Biochemist: The target is an ASCH domain-containing protein from Alphaproteobacteria.

Target sequence: MVSCNFKKRFAEPILAGTKAQTIRANRKRHARPGELTHLFTGMRTKYCRRLGVSVCIEATPIRMDLRQGVVFCNDGWIRSQEDLDAFAVRDGFGCWDELVAFWAAEHPGIDEFDGMLIRWQPLVAADPLAIAGAAA

Starting minibinder: NKYSKKQKKAYLKMIFKEAQESESADDILAFYSEAESLAGSKKAAKEVRKIREKLIAANGEYDSEDDVKDPAWVKLLKAGAKVIFPIVMASL

Predicted structure:
Amino acid sequence: MVSCNFKKRFAEPILAGTKAQTIRANRKRHARPGELTHLFTGMRTKYCRRLGVSVCIEATPIRMDLRQGVVFCNDGWIRSQEDLDAFAVRDGFGCWDELVAFWAAEHPGIDEFDGMLIRWQPLVAADPLAIAGAAA
Amino acid sequence: NKYSKKQKKAYLKMIFKEAQESESADDILAFYSEAESLAGSKKAAKEVRKIREKLIAANGEYDSEDDVKDPAWVKLLKAGAKVIFPIVMASL
């Protein structure tokens, strides 16, 4: 079983389906396409909230230059302010500057982030027991 | 609830096996939360929550998106999962 722990600010976008991706360091095995991913906030506290479970549909290497404002993913570069803001919105932020501020708080001193982009089927469509039954 | 007891038991067995094979504390804690949600009685759900809270309190709480690399903690969480599994299975 593969899980992702989120800050509480992301609970409502994840439940609404407007956030269906995350960017993670390669510190543990991530979900692969076709595998279930379990989505939580506060997993390591008494306030743990189970958001749901969905199927991973993408796991792709990603590099972000947070100082220069460049993202490399899916064999393409994201460099314009418009495209950076759109990327940040897909990741659950209001704009690129919010994403950069969040990253600076979570990863002090990291100007270039290497990790994995993980996308899942938006939770509004997901049913973990139906997904598990189909996989069997 | 439109899922049968048999479907719930099969799902619980699958996620328990995955938790026992895991090297991630978060992935094993995910089993705890899923097992609590699947529990067929409030008593079983409360016992699962009590075990989770006791272990988290002993390890210390933290709020980071990054997982912790701690084999001793993983071993304790696997032991707790072995207690939780029969409690929840029996409640179904």

All the structures and binding outcomes we discuss are computed predictions, not measurements.

What does Glu65Asp do to the binder?

Structural biologist: Predicted binding is weaker, so the starting design remains the running best. From a binder loop, Glu65 lies against the target's Phe6, Lys7 and Arg24, hydrogen-bonding to the Lys7 backbone and forming a salt bridge with Arg24. Aspartate only grazes target Arg27, and the binder's Asp63 and Ser64 lose backbone hydrogen bonds too. The charge is the same, so the shorter reach is probably responsible.

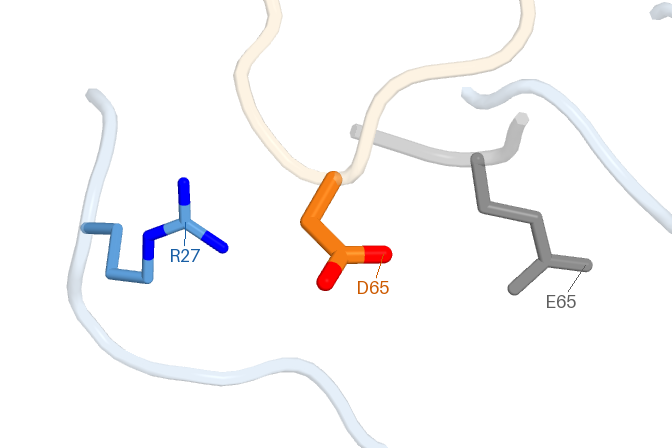
Glu65Asp near target Arg27, with the old binder overlaid on the new pose, the old side chain in gray, the new in orange and target residues in blue. Throughout, dashed lines are the polar contacts of just the one model drawn; a bond that most other predictions lack is treated as absent in the text.

Biochemist: What about Asp26Leu/Ala30Glu, in the second helix?

Structural biologist: That mutant is a far poorer predicted binder. Originally, Asp26 pairs with target Arg44 and contacts Ser3 and Met43, while Ala30 nestles against target Met1 and Phe40. The mutant cannot be placed reliably on the target. Losing a salt bridge could hurt, as could pushing a larger, charged residue against a hydrophobic patch, but the effects cannot be separated.

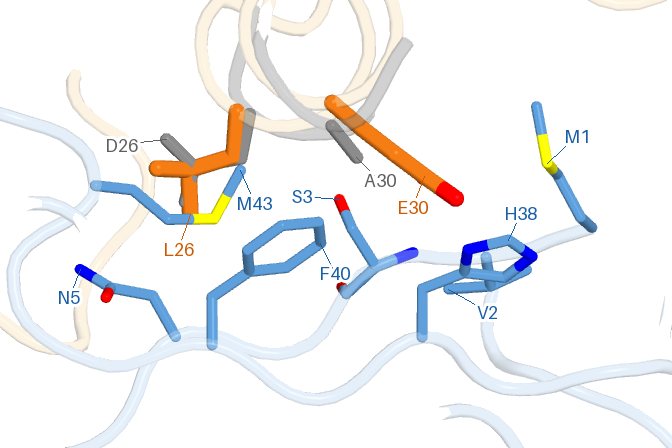
Asp26Leu/Ala30Glu, with target residues including Met1, Ser3, Phe40 and Met43.

Biochemist: And Ser24Thr, in the loop before that helix?

Structural biologist: It comes out behind in the prediction. Ser24 only brushes target Lys28, and threonine makes no lasting contact. The binder's Asp27 also loses its salt bridge to Lys28, though these contacts do not clearly explain the decline.

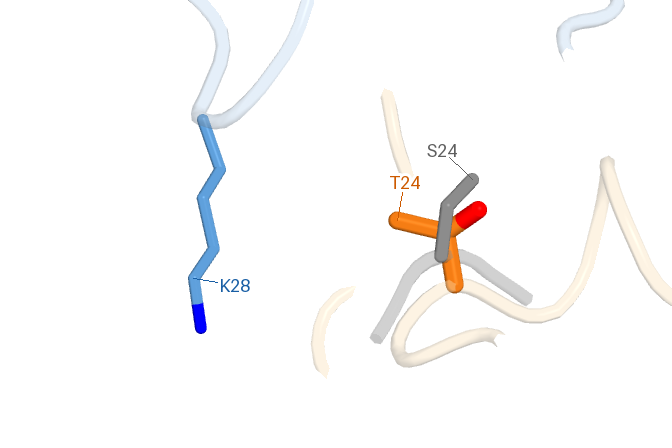
Ser24Thr beside target Lys28.

Biochemist: How does Tyr62Asp fare?

Structural biologist: The modelled interface improves, and this becomes the running best. The loop tyrosine already rests against target Arg44 and hydrogen-bonds to it. Aspartate stays against that arginine, making a salt bridge and a backbone-to-backbone hydrogen bond, while the binder's Ser64 and Val68 gain contacts with it. A compact acid seems to let the loop gather around Arg44, outweighing lost contacts with target Lys28.

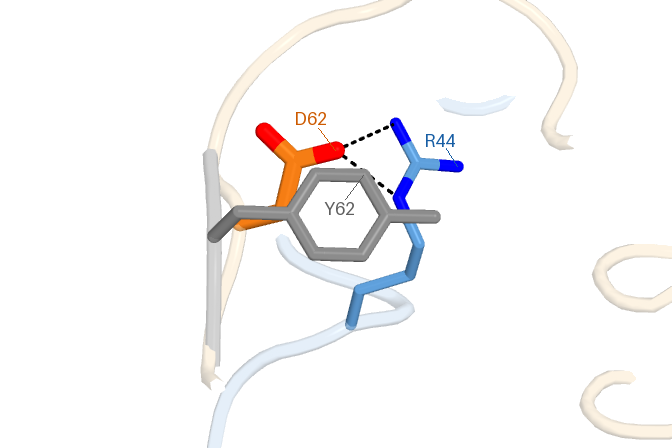
Tyr62Asp with target Arg44.

Biochemist: On that background, what happens with Ser33Asp/Ser37Asp?

Structural biologist: Predicted binding is stronger, and both substitutions are carried forward. In the second helix, Asp33 keeps the serine's contact with target Phe40 and adds a salt bridge to Arg50. Ser37 lies against that arginine, whereas Asp37 has no consistent partner in this model. The new charge pair is a plausible reason, but neither substitution is tested alone.

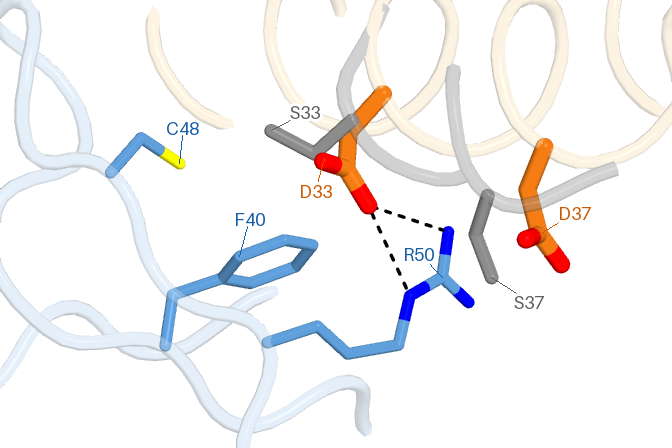
Ser33Asp/Ser37Asp with target Phe40, Cys48 and Arg50.

Biochemist: What does Lys69Trp do?

Structural biologist: Predicted binding is essentially unchanged, so lysine stays. This loop residue scarcely reaches target Arg27, and tryptophan finds no stable contact, apparently having no surface to cover with its ring.

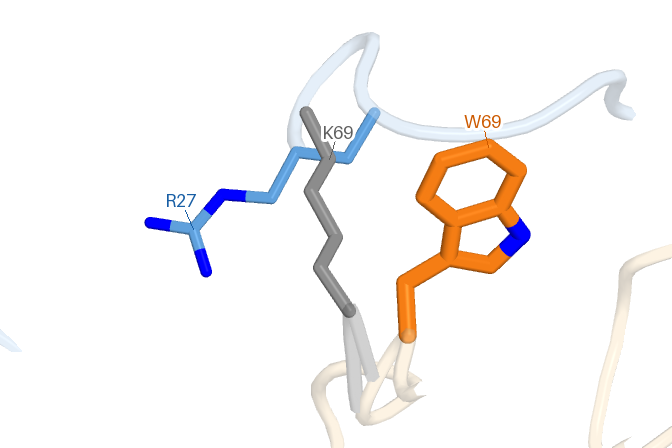
Lys69Trp near target Arg27.

Biochemist: And the loop pair Gly60Ala/Glu65Asp?

Structural biologist: The modelled interface deteriorates. Gly60 only skims target Arg44, and alanine has no steady partner. Here Asp65 retains contacts with target Phe6, Arg24 and the Lys7 backbone, but lacks the Arg24 salt bridge. The binder's Glu61 and Asp62 also lose hydrogen bonds. This agrees with Glu65Asp alone, and leaves the alanine's contribution uncertain.

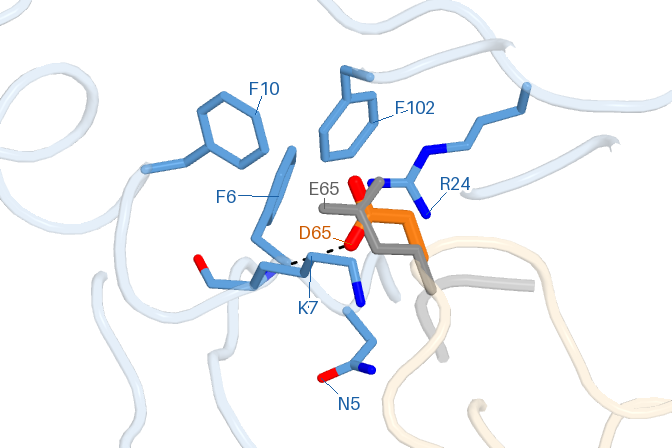
Glu65Asp in the double mutant, with target residues including Phe6, Lys7 and Arg24.

Biochemist: What about Glu65Ile?

Structural biologist: Predicted binding is reduced. Isoleucine still sits against target Phe6, Lys7 and Arg24, but the glutamate's hydrogen bonds and salt bridge are gone. Nonpolar contact alone seems insufficient at this site.

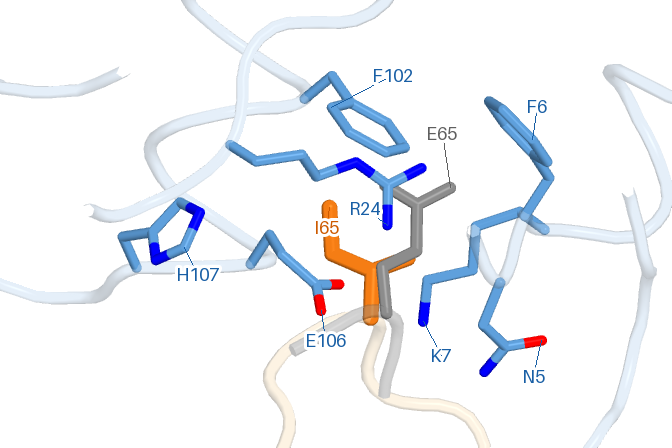
Glu65Ile among target residues including Asn5, Phe6, Lys7 and Arg24.

Biochemist: And the combination Glu61Arg/Glu65Ile?

Structural biologist: It falls far behind the running best in the prediction. The loop's Glu61 touches target Thr45 and hydrogen-bonds to the Lys46 backbone, whereas arginine merely grazes target Arg44. Ile65 again lacks the salt bridge, despite backbone hydrogen bonds to target Arg24 and Glu106. The binder's Asp33 also loses its salt bridge. Since Glu65Ile alone costs less, the arginine probably adds harm, perhaps by bringing positive charge to a basic target loop.

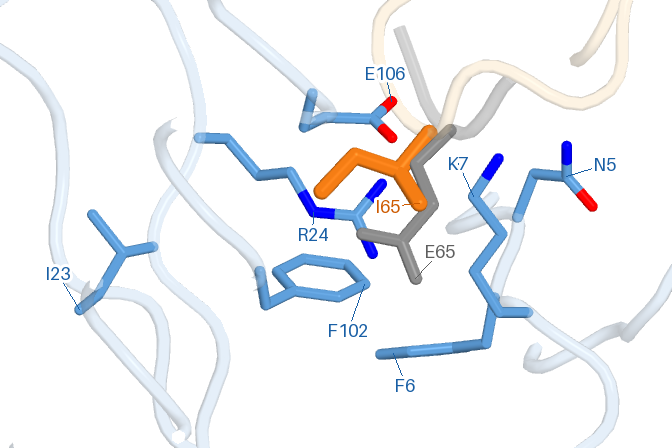
Glu65Ile in the double mutant, with target residues including Phe6, Lys7, Arg24 and Glu106.

Biochemist: Back in the second helix, how does Glu34Tyr do?

Structural biologist: This mutant is a better predicted binder and takes over as the running best. Glu34 touches target Met1 and forms a salt bridge with Arg50. Tyrosine gives up that bridge but lies against Met1, His38 and Arg50, and hydrogen-bonds to His38. A broad ring with a polar tip appears to suit this mixed surface, and the binder's Asp33 still offers the arginine a negative charge.

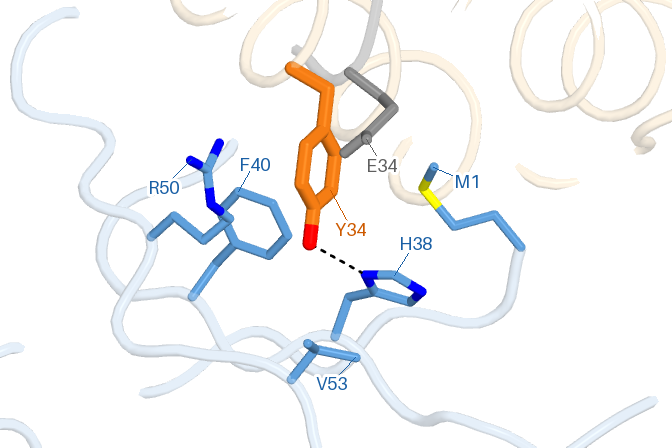
Glu34Tyr with target Met1, His38, Phe40, Arg50 and Val53.

Biochemist: What is the effect of Asp27Ala, in the same helix?

Structural biologist: It weakens predicted binding, so aspartate stays. Asp27 touches target Val2 and hydrogen-bonds to both the backbone and side chain of Ser3. Alanine's methyl group cannot make those bonds and hardly reaches the serine. The binder's Ala30 and Tyr34 also lose touch with target Met1, suggesting that Asp27 helps seat the helix.

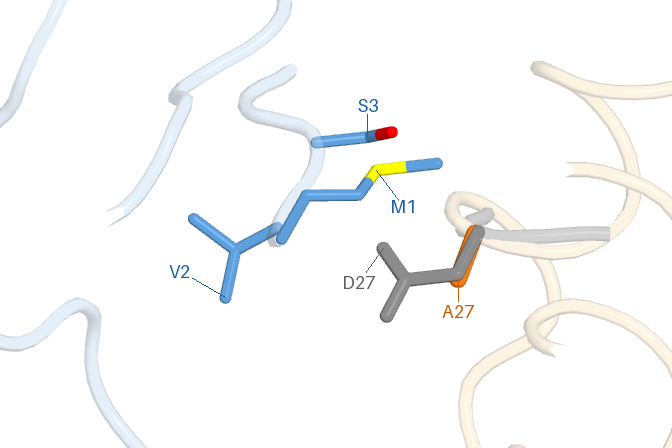
Asp27Ala with target Met1, Val2 and Ser3.

Biochemist: How about Glu65His?

Structural biologist: It comes out about level in the prediction, and glutamate is retained. Histidine loses the salt bridge but hydrogen-bonds to the backbone of target Ile23 and rests against Arg24, Phe102 and Glu106. These alternative contacts may compensate, so a negative charge does not appear essential here.

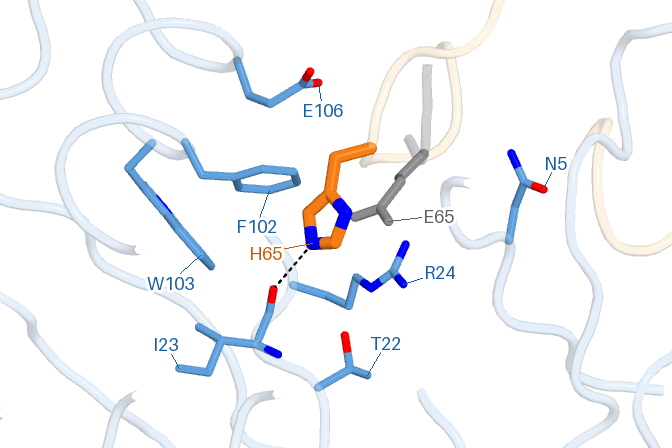
Glu65His with target residues including Ile23, Arg24, Phe102 and Glu106.

Biochemist: And Asp33Asn/Ile56Val?

Structural biologist: Predicted binding is much the same, and neither is kept. Asn33 stays against target Phe40 and replaces the Arg50 salt bridge with a hydrogen bond. In the third helix, valine contacts target Arg44 and Thr45 as isoleucine does. Both keep their partners, which may explain the tolerance.

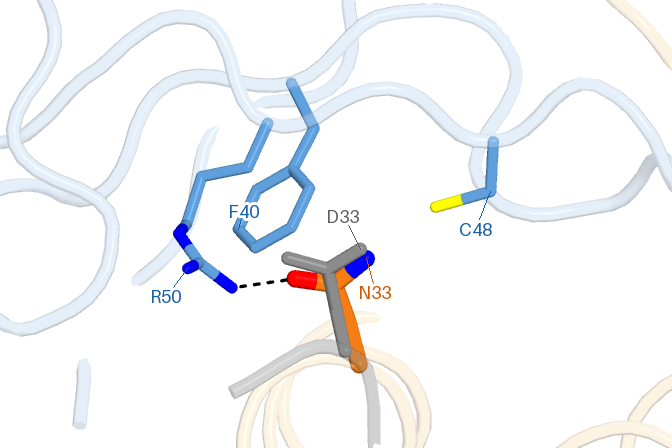
Asp33Asn with target Phe40, Cys48 and Arg50.

Biochemist: What does Asp63Glu change?

Structural biologist: The modelled interface is about as good as before, so Asp63 remains. Glutamate loses the salt bridge to target Lys7 but keeps the hydrogen bond from its own backbone. That loop backbone may matter more than the side chain, or hydrogen bonds gained elsewhere may offset the loss.

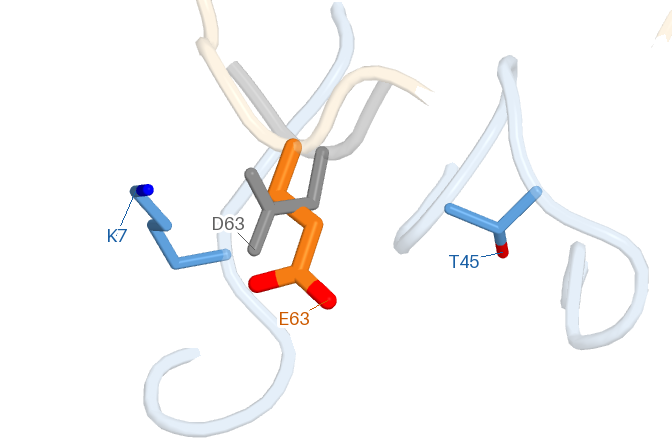
Asp63Glu with target Lys7 and Thr45.

Biochemist: Near the binder's N-terminus, what about Tyr3Phe?

Structural biologist: Predicted binding holds steady, and tyrosine stays. Either ring lies against target Leu129 and Ala130, so the hydroxyl seems dispensable.

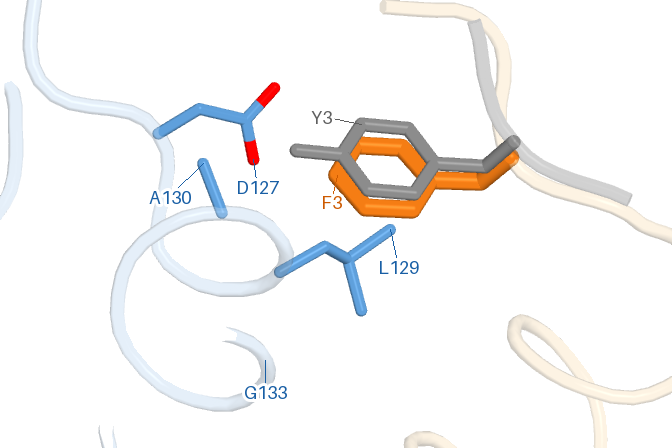
Tyr3Phe with target Asp127, Leu129, Ala130 and Gly133.

Biochemist: How does Lys69Glu compare?

Structural biologist: Reversing the charge leaves predicted binding practically unchanged, and it is not adopted. Lys69 has no persistent contact in the running best, and glutamate only brushes target Arg27. As with tryptophan, the position looks peripheral.

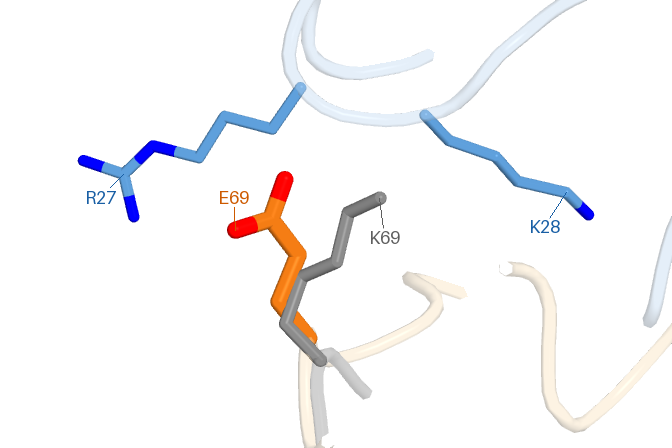
Lys69Glu near target Arg27 and Lys28.

Biochemist: Which design is best overall?

Structural biologist: The one carrying Ser33Asp/Glu34Tyr/Ser37Asp/Tyr62Asp. It is a far better predicted binder than the starting design, with a confidently modelled interface in which Asp37 also forms a salt bridge with target Arg50.

Final sequence: NKYSKKQKKAYLKMIFKEAQESESADDILAFYDYAEDLAGSKKAAKEVRKIREKLIAANGEDDSEDDVKDPAWVKLLKAGAKVIFPIVMASL

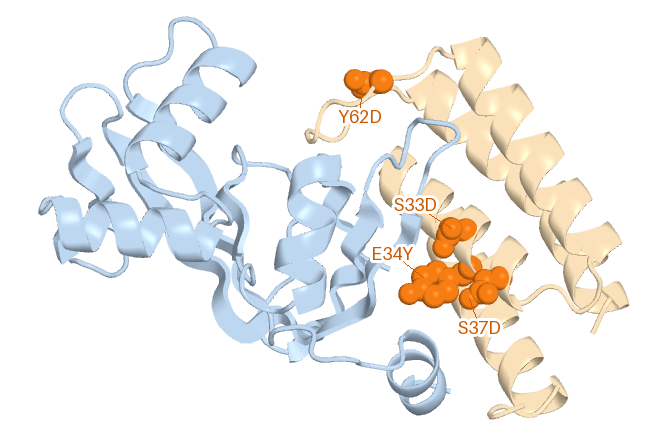
The whole final complex, with the target in pale blue, the binder in pale orange and side chains that differ from the start as orange spheres.

Biochemist: So what does this target want from a binder?

Structural biologist: The predictions favor an acidic loop and a closely fitting helix. Binder residues 61 to 66 engage the target's Lys7, Arg24 and the Arg44 loop. Aspartate is preferred to tyrosine at 62, and position 65 seems to need a polar side chain with enough reach: glutamate, or histidine through different contacts.

Along the binder's second helix, the models favor Asp27 for hydrogen bonding to target Ser3, Tyr34 against target Met1 and His38, and an acidic or polar residue at 33 facing target Arg50. Binder Asp26 and the small Ala30 are best retained, although they are only tested together. Position 3 accepts either tyrosine or phenylalanine, 63 accepts either acid, and 69 tolerates very different side chains.

The predictions argue against aspartate or isoleucine at 65, especially isoleucine combined with arginine at 61, and against alanine at 27, threonine at 24 and the Asp26Leu/Ala30Glu pair.